Q: The target is a pyridoxamine 5'-phosphate oxidase N-terminal domain-containing protein: MTNVEKISEFLTQAKVFTFLTVDNGQPKGRPFGFHLVDGDRIYFGTGTFKNCFKQLSADPHVEVMAVNGGKFMRYDGLAKIVKDDALLAKVHEAMPQLKETYDKNGWEIVLFYLENGHAEIRGLFEVEEEFDV

The starting design is an 89-residue minibinder: SEEAEQALAFAEINLAAIEQYMNSDDFKDNPGNNNSPRKKEVKAYLKKVKEMLKEVKRAIASGDEDDEEILKKLENILMLMEVLFFLID

Computed backbone of the complex, before any changes:
Amino acid sequence: MTNVEKISEFLTQAKVFTFLTVDNGQPKGRPFGFHLVDGDRIYFGTGTFKNCFKQLSADPHVEVMAVNGGKFMRYDGLAKIVKDDALLAKVHEAMPQLKETYDKNGWEIVLFYLENGHAEIRGLFEVEEEFDV
Amino acid sequence: SEEAEQALAFAEINLAAIEQYMNSDDFKDNPGNNNSPRKKEVKAYLKKVKEMLKEVKRAIASGDEDDEEILKKLENILMLMEVLFFLID
Repeated sequence: MTNVEKISEFLTQAKVFTFLTVDNGQPKGRPFGFHLVDGDRIYFGTGTFKNCFKQLSADPHVEVMAVNGGKFMRYDGLAKIVKDDALLAKVHEAMPQLKETYDKNGWEIVLFYLENGHAEIRGLFEVEEEFDV
Repeated sequence: SEEAEQALAFAEINLAAIEQYMNSDDFKDNPGNNNSPRKKEVKAYLKKVKEMLKEVKRAIASGDEDDEEILKKLENILMLMEVLFFLID
């Protein structure tokens, strides 16, 4: 499995994961549930009205933390916003009710990936696997 | 089935956490508008997920639907919860 596939499989099995941002030096976290693999990258999304969008725009240092069984994964990097209509169309195809709800309220989704990514998959006490993305 | 019960437990735990946040003073008072479009959408999705969860629980208890039907309903519930995650914070 490629490194991207390892991360994606872990996120899929976890179903919900925590997305961490920095707000003036203070870590902030909230649940995410969606990711999309396209090419060599894993994409995440946020509404532009959300606190995490404002935070990652001011400081791109971010982390994804997921738990599955007795293991957890940390996947960190620099959030890089992309503007790609074809990619957004894939998100809408996966979540048509998200498109409906955002469109009727005039809300915008942005997509991003983690540049200079690094992942570790851990048991409770040790790193079992570690790699760059 | 075990897979269906695990998915149901997952959905219920996360729904309870979202409802607790929605009922907190921090959410109700911020951004200072009780009828904001975002609050209305979150409430609508929470209500829909709760109704679907009740339906799934009845189906499991009655035994009238097979595992595949129950898992499809749970998959739809999880998809709606993904939308909720795009609305909160």

What is the site like?

A: The target offers a largely hydrophobic pocket around Phe34, Met95, Leu98 and Tyr102, further nonpolar surface at Val16, Pro31, Phe49 and Trp107, and positive charges including Arg30 and Lys50. All structures and binding outcomes here are computed, not measured. Each variant is built on the best design so far, the template.

Q: What does Asn30Asp + Arg38Ile + Glu82Thr + Asp89Asn do to complex formation? Binder Asn30 has no stable partner, Arg38 lies against target Phe49 and Trp107, Glu82 meets target Gly33, and Asp89 salt-bridges target Arg30.

A: It is predicted to be strongly favoured, and this becomes the template. Asp30 hydrogen-bonds to target Asn51, Ile38 keeps both aromatic partners, Thr82 reaches target Phe34 and Met95, and Asn89 bonds to target Pro31 and Thr46. Better nonpolar packing may contribute, but no substitution is isolated.

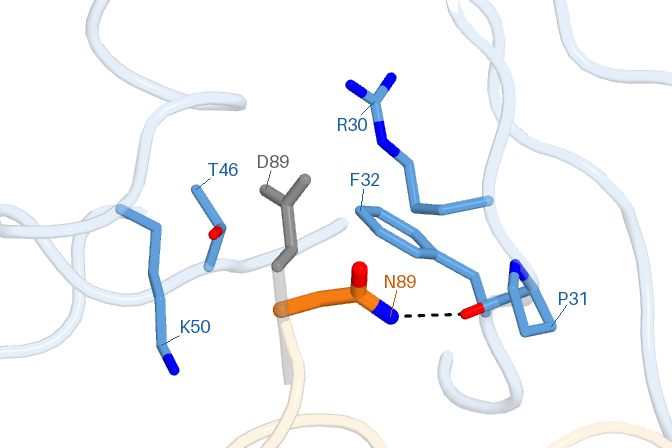
Asp89Asn (old binder overlaid on the new pose), old side chain gray and new orange, with target Arg30, Pro31 and Thr46 in blue. Only one of the repeated predictions is pictured each time, with dashes for its possible hydrogen bonds; the text goes by what most predictions agree on, which may be fewer bonds.

Q: How would you categorise Ile38Tyr + Leu87Trp? Both old residues touch target Trp107.

A: Affinity-reducing, by prediction. Tyr38 bonds to target Lys50 and Trp87 adds target Thr101 and Tyr102, but binder Gly32 and Glu41 lose hydrogen bonds. The larger rings may displace their neighbours.

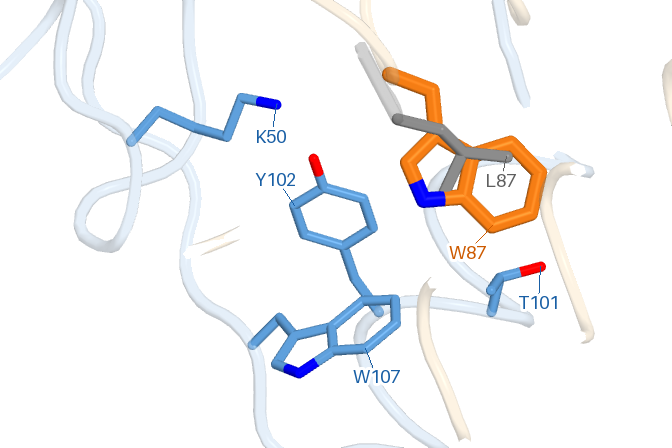
Leu87Trp with target Lys50, Thr101, Tyr102 and Trp107.

Q: Binder Asn14 grazes target Lys15 and Val16. True or false: Asn14Gln binds less tightly than the template?

A: False; it is predicted to bind more tightly and is carried forward. Gln14 rests against target Lys15 and hydrogen-bonds to its backbone, probably thanks to the extra reach.

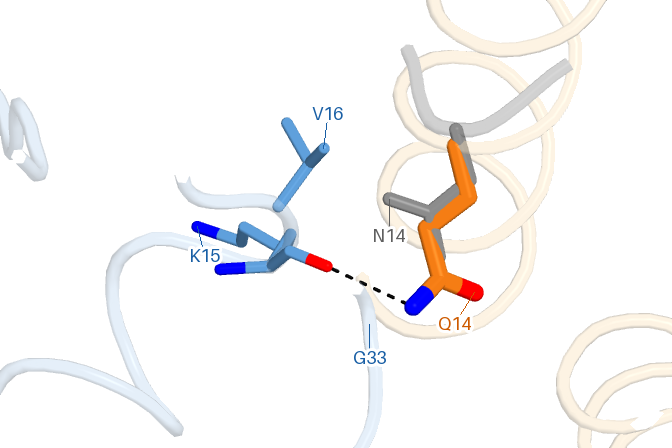
Asn14Gln with target Lys15, Val16 and Gly33.

Q: Binder Asp30 bonds to target Asn51, and Ile88 touches target Pro31. Would dropping Asp30Asn + Ile88Val mean missing a better binder?

A: No, predicted binding declines sharply. Asn30 keeps the bond, while Val88 leaves target Pro31. Losing a negative charge near target Lys50 may matter, as may the smaller side chain.

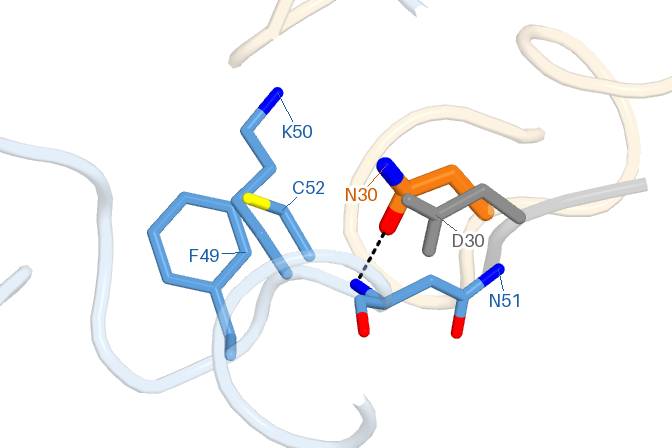
Asp30Asn with target Lys50 and Asn51.

Q: Would Gln14Leu + Gly32Glu + Pro37Lys + Asn89Gln outcompete the template? The old residues contact target Lys15, Lys50, Trp107 and Thr46, respectively.

A: No, it is expected to lose. Glu32 gains a salt bridge to target Lys50, but binder positions 14, 30 and 89 lose bonds to the target's backbone, which may outweigh it.

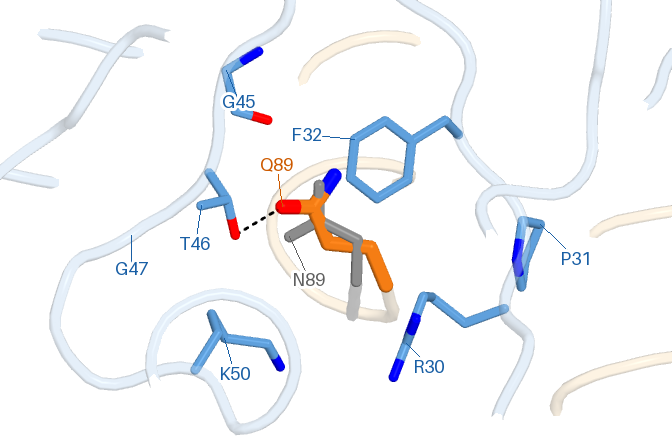
Asn89Gln with target Phe32, Gly45, Thr46 and Lys50.

Q: Binder Phe10 touches target Lys15, and Tyr45 hydrogen-bonds to target Thr101. Rate Phe10Gln + Tyr45Phe: helps, hurts or neutral?

A: Neutral in the model, so the template stays. Both positions still touch their partners, suggesting that the lost hydroxyl bond contributes little.

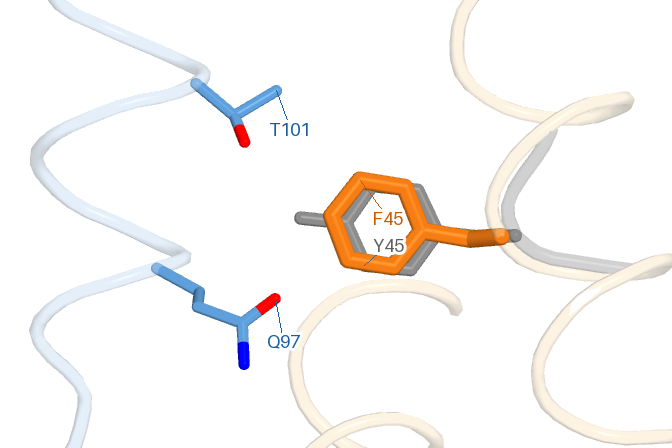
Tyr45Phe with target Gln97 and Thr101.

Q: How does Gln14Leu + Gly32Glu affect complex formation? Binder Gln14 bonds to target Lys15, and the Gly32 backbone to target Lys50.

A: It is predicted to be strongly disfavoured. Both bonds vanish, and Glu32 lies against target Phe49, this time without a salt bridge. The loop may need glycine's flexibility, though either substitution could be responsible.

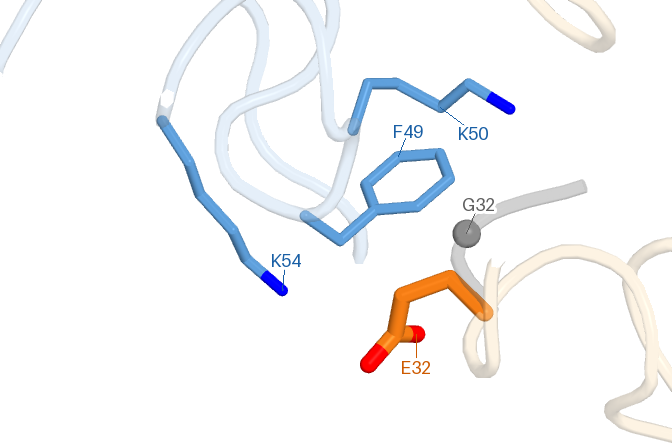
Gly32Glu with target Phe49, Lys50 and Lys54.

Q: Categorise Phe10Gln + Gln14Asp + Tyr21Trp + Phe85Trp. The first two positions currently touch target Lys15, the others target Pro31 and its neighbours.

A: Affinity-neutral, as computed. Asp14 salt-bridges target Lys15 and Trp21 keeps its position's contacts, while Trp85 loses target Phe32 and Gly33. Gains and losses may cancel.

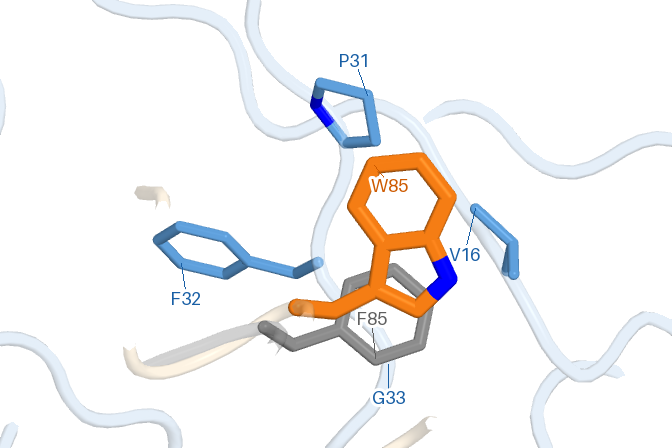
Phe85Trp with target Val16, Pro31, Phe32 and Gly33.

Q: Binder Leu87 touches target Trp107, and its backbone bonds to target Lys50. True or false: Leu87Thr binds less tightly?

A: True, predicted binding is much weaker. Thr87 touches target Phe49 and Trp107 and bonds to Tyr102, but loses the Lys50 bond. A short, polar, beta-branched residue probably fits this helix end poorly.

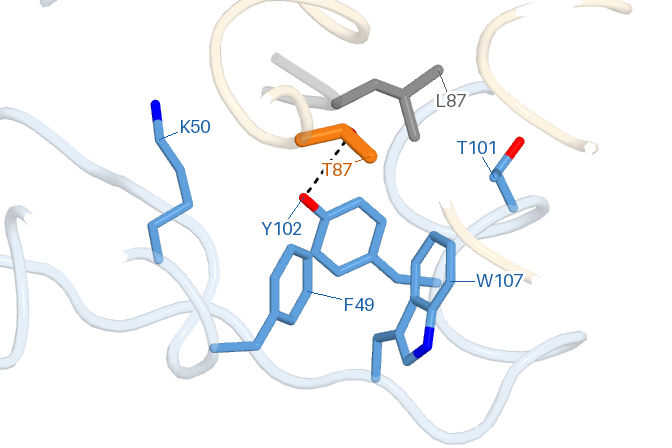
Leu87Thr with target Phe49, Lys50, Tyr102 and Trp107.

Q: Binder Ala17 meets target Val16, and Tyr21 covers target Arg30 and Pro31. Would skipping Ala17Ile + Tyr21Trp mean missing a better binder?

A: Yes; it is predicted to bind better and becomes the template. Ile17 spans target Val16 and Pro31, while Trp21 retains tyrosine's partners. Fuller hydrophobic coverage is a likely reason, with credit going to the pair.

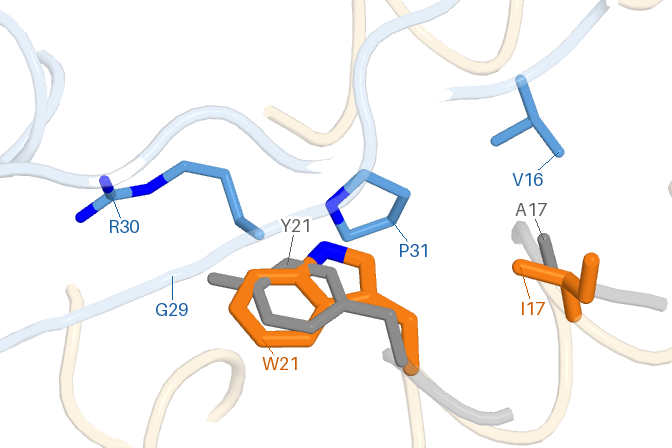
Ala17Ile + Tyr21Trp with target Val16, Arg30 and Pro31.

Q: Would Asn33Thr + Tyr45Arg + Phe85Trp + Leu87Phe outcompete that template? The old residues' partners include target Lys50, Thr101, Phe32 and Leu98, respectively.

A: No, it is expected to lose heavily. Thr33 lets go of target Lys50, Arg45 leaves target Thr101, and Trp85 keeps only target Pro31. Phe87 picks up target Thr101, apparently too little compensation.

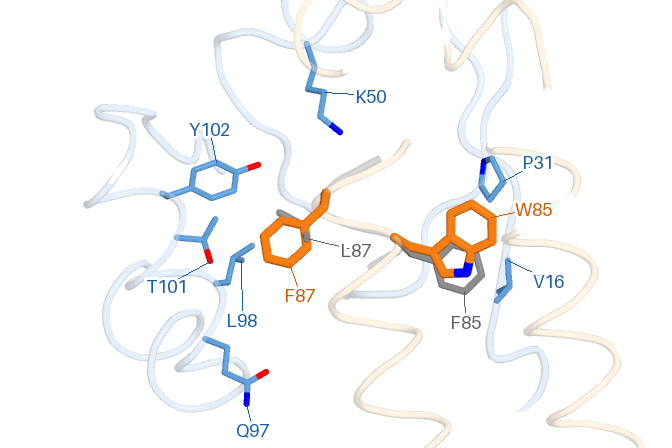
Phe85Trp + Leu87Phe with target Pro31, Leu98, Thr101 and Tyr102.

Q: Binder Asn89 hydrogen-bonds to target Thr46 and the backbone of target Gly45. How does Asn89His rate?

A: It hurts predicted binding greatly. His89 keeps the Thr46 bond and touches target Arg30, but loses the Gly45 bond, as glutamine did. The small amide seems to fit especially well.

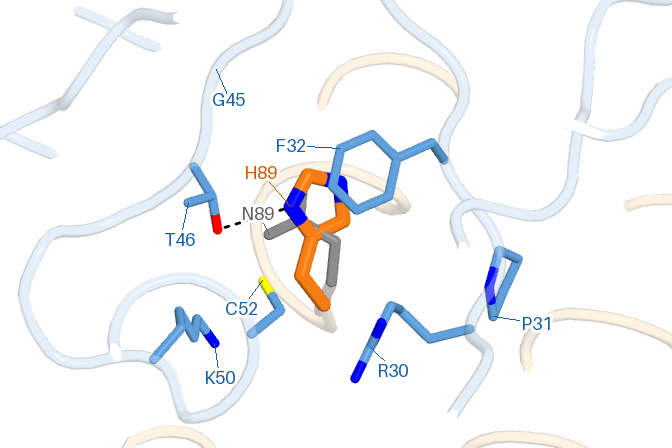
Asn89His with target Arg30, Phe32, Gly45 and Thr46.

Q: Binder Trp21 covers target Arg30 and Pro31, while Asn34 has no lasting contact. Predict the effect of Trp21Phe + Asn34Gln.

A: Complex formation is predicted to be disfavoured. Phe21 keeps both partners and Gln34 finds none, but binder Gly32 loses its bond to target Lys50. A smaller ring or a shifted loop could be the cause.

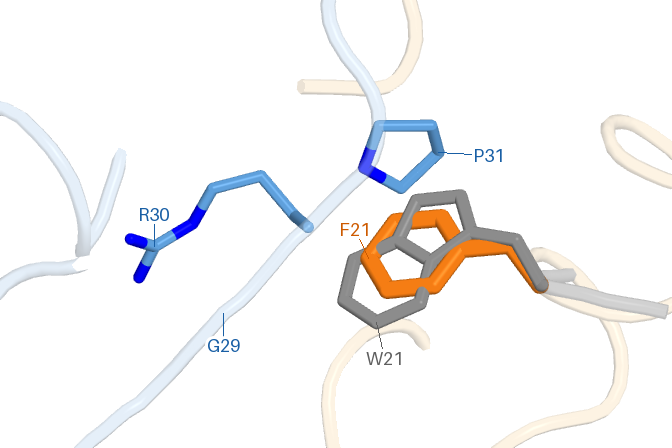
Trp21Phe with target Gly29, Arg30 and Pro31.

Q: Categorise Gln14Ser + Tyr45Met + Leu78Lys + Ile88Thr. Binder Tyr45 bonds to target Gln97 and Thr101; the others now make little or no contact.

A: Affinity-neutral, by prediction. None of the new residues does more than brush the target, suggesting that these positions are peripheral in this template.

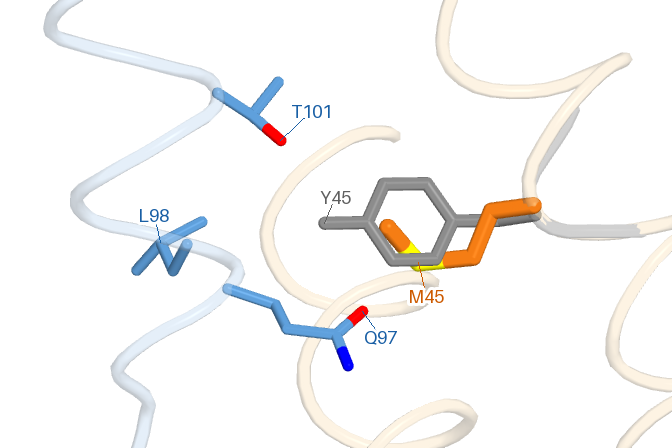
Tyr45Met with target Gln97, Leu98 and Thr101.

Q: Binder Val83 touches target Met95 and Leu98, and Phe85 covers target Val16 and Pro31 through Gly33. True or false: Val83Ile + Phe85Leu binds less tightly?

A: False; modelled binding is roughly equal. Of those partners only Val16 is lost, so these hydrophobic replacements seem adequate.

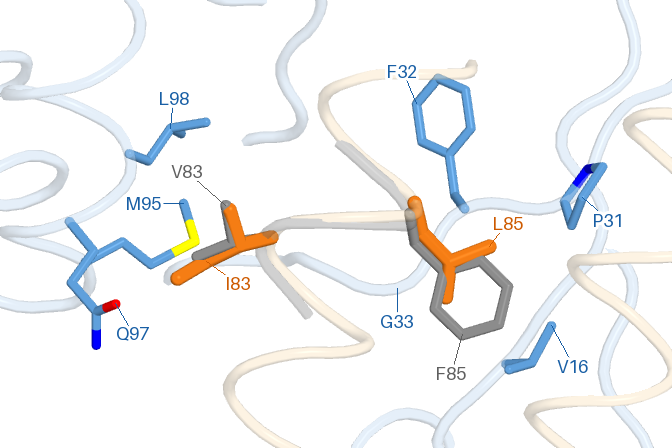
Val83Ile + Phe85Leu with target Val16, Pro31, Met95 and Leu98.

Q: Would omitting Phe85Leu alone, starting from the same contacts, mean missing a better binder?

A: No, it is expected to bind about the same. Leu85 still covers target Pro31 through Gly33, so an aromatic ring appears unnecessary.

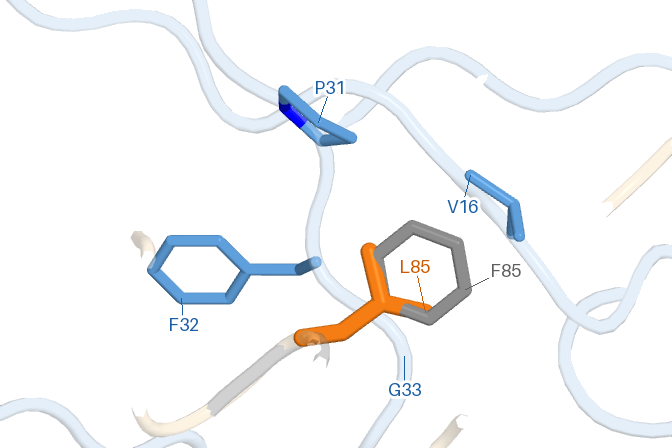
Phe85Leu with target Val16, Pro31, Phe32 and Gly33.

Q: Binder Tyr45 bonds to target Gln97 and Thr101. Would Tyr45Phe alone outcompete the template?

A: Plausibly not; they are predicted to be evenly matched. Phe45 leans on target Gln97 without either bond. Perhaps water satisfies those polar groups just as well.

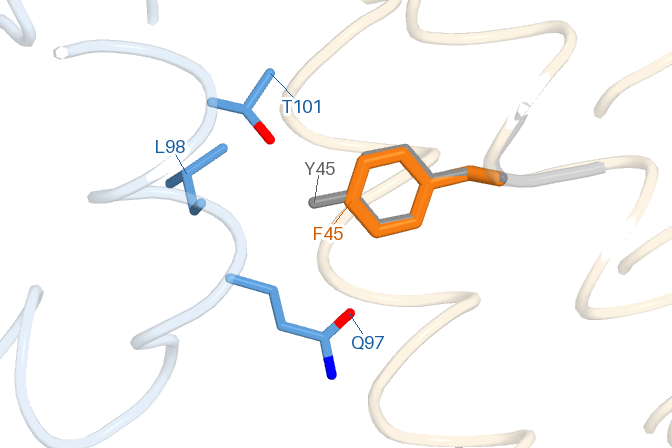
Tyr45Phe with target Gln97, Leu98 and Thr101.

Q: Rate Trp21Phe + Asp30Asn + Val83Ile + Phe85Leu. The old residues' partners include target Arg30, Asn51, Met95 and Pro31, respectively.

A: It hurts severely in the model. All four keep their contacts, which leaves the drop unexplained locally, though binder Asp26 loses its salt bridge to target Lys28. Since Val83Ile + Phe85Leu is neutral, suspicion falls on the other two.

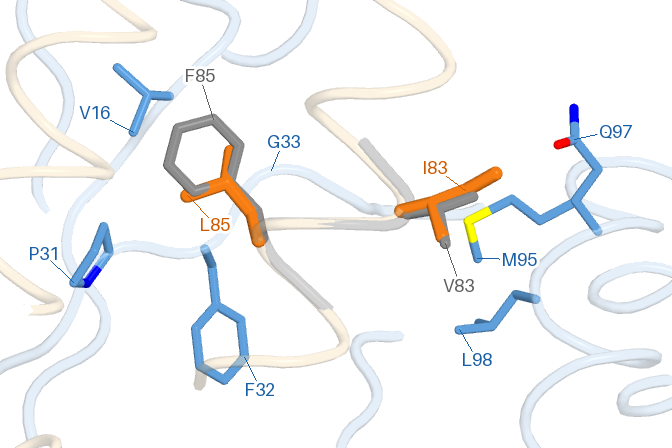
Val83Ile + Phe85Leu with target Pro31, Phe32, Met95 and Leu98.

Q: Predict the effect of Ile38Lys + Leu78Val + Val83Thr + Ile88Leu. Binder Ile38 touches target Phe49 and Trp107, Val83 touches target Met95 and Leu98, and the others make little or no contact.

A: Complex formation is predicted to be disfavoured. Lys38 leaves target Phe49 and sits near target Lys50, while Thr83 loses target Met95. Charge repulsion and poorer packing may both contribute.

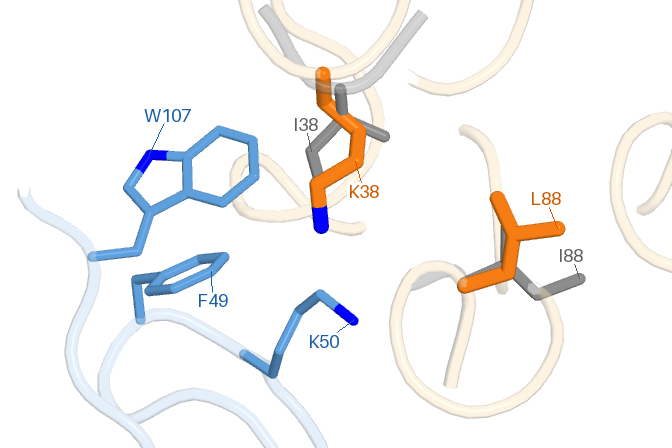
Ile38Lys + Ile88Leu with target Phe49, Lys50 and Trp107.

Q: Which design comes out best overall?

A: The one carrying Asn14Gln + Ala17Ile + Tyr21Trp + Asn30Asp + Arg38Ile + Glu82Thr + Asp89Asn. It is predicted to bind far better than the start, with a confidently modelled interface: SEEAEQALAFAEIQLAIIEQWMNSDDFKDDPGNNNSPIKKEVKAYLKKVKEMLKEVKRAIASGDEDDEEILKKLENILMLMTVLFFLIN

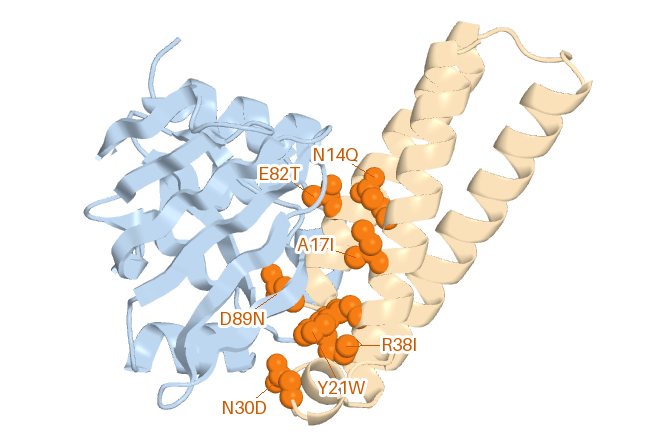
The final complex, target pale blue and binder pale orange, with side chains that differ from the start as orange spheres.

Q: What does this target want from a binder?

A: The predictions favour a hydrophobic C-terminal helix. Binder Phe86, never varied, sits among target Phe34, Met95, Leu98, Tyr102 and Ile109, supported by Thr82, valine or isoleucine at 83, phenylalanine or leucine at 85, and leucine at 87. Binder Ile17 and Trp21 cover the area around target Pro31, and nonpolar Ile38 meets target Phe49 and Trp107.

Among polar contacts, they favour Asn89 against target Gly45 and Thr46, and a binder loop with Asp30, Gly32 and Asn33 beside target Lys50 and Asn51, although the evidence for that loop comes from combined substitutions. Binder Gln14 helps when introduced but later appears replaceable, and the Tyr45 hydroxyl is dispensable.

The predictions argue most directly against threonine at 87 and histidine at 89. More tentatively, they disfavour removing the charge at 30, replacing glycine at 32, a positive charge at 38, and bulky rings at 87.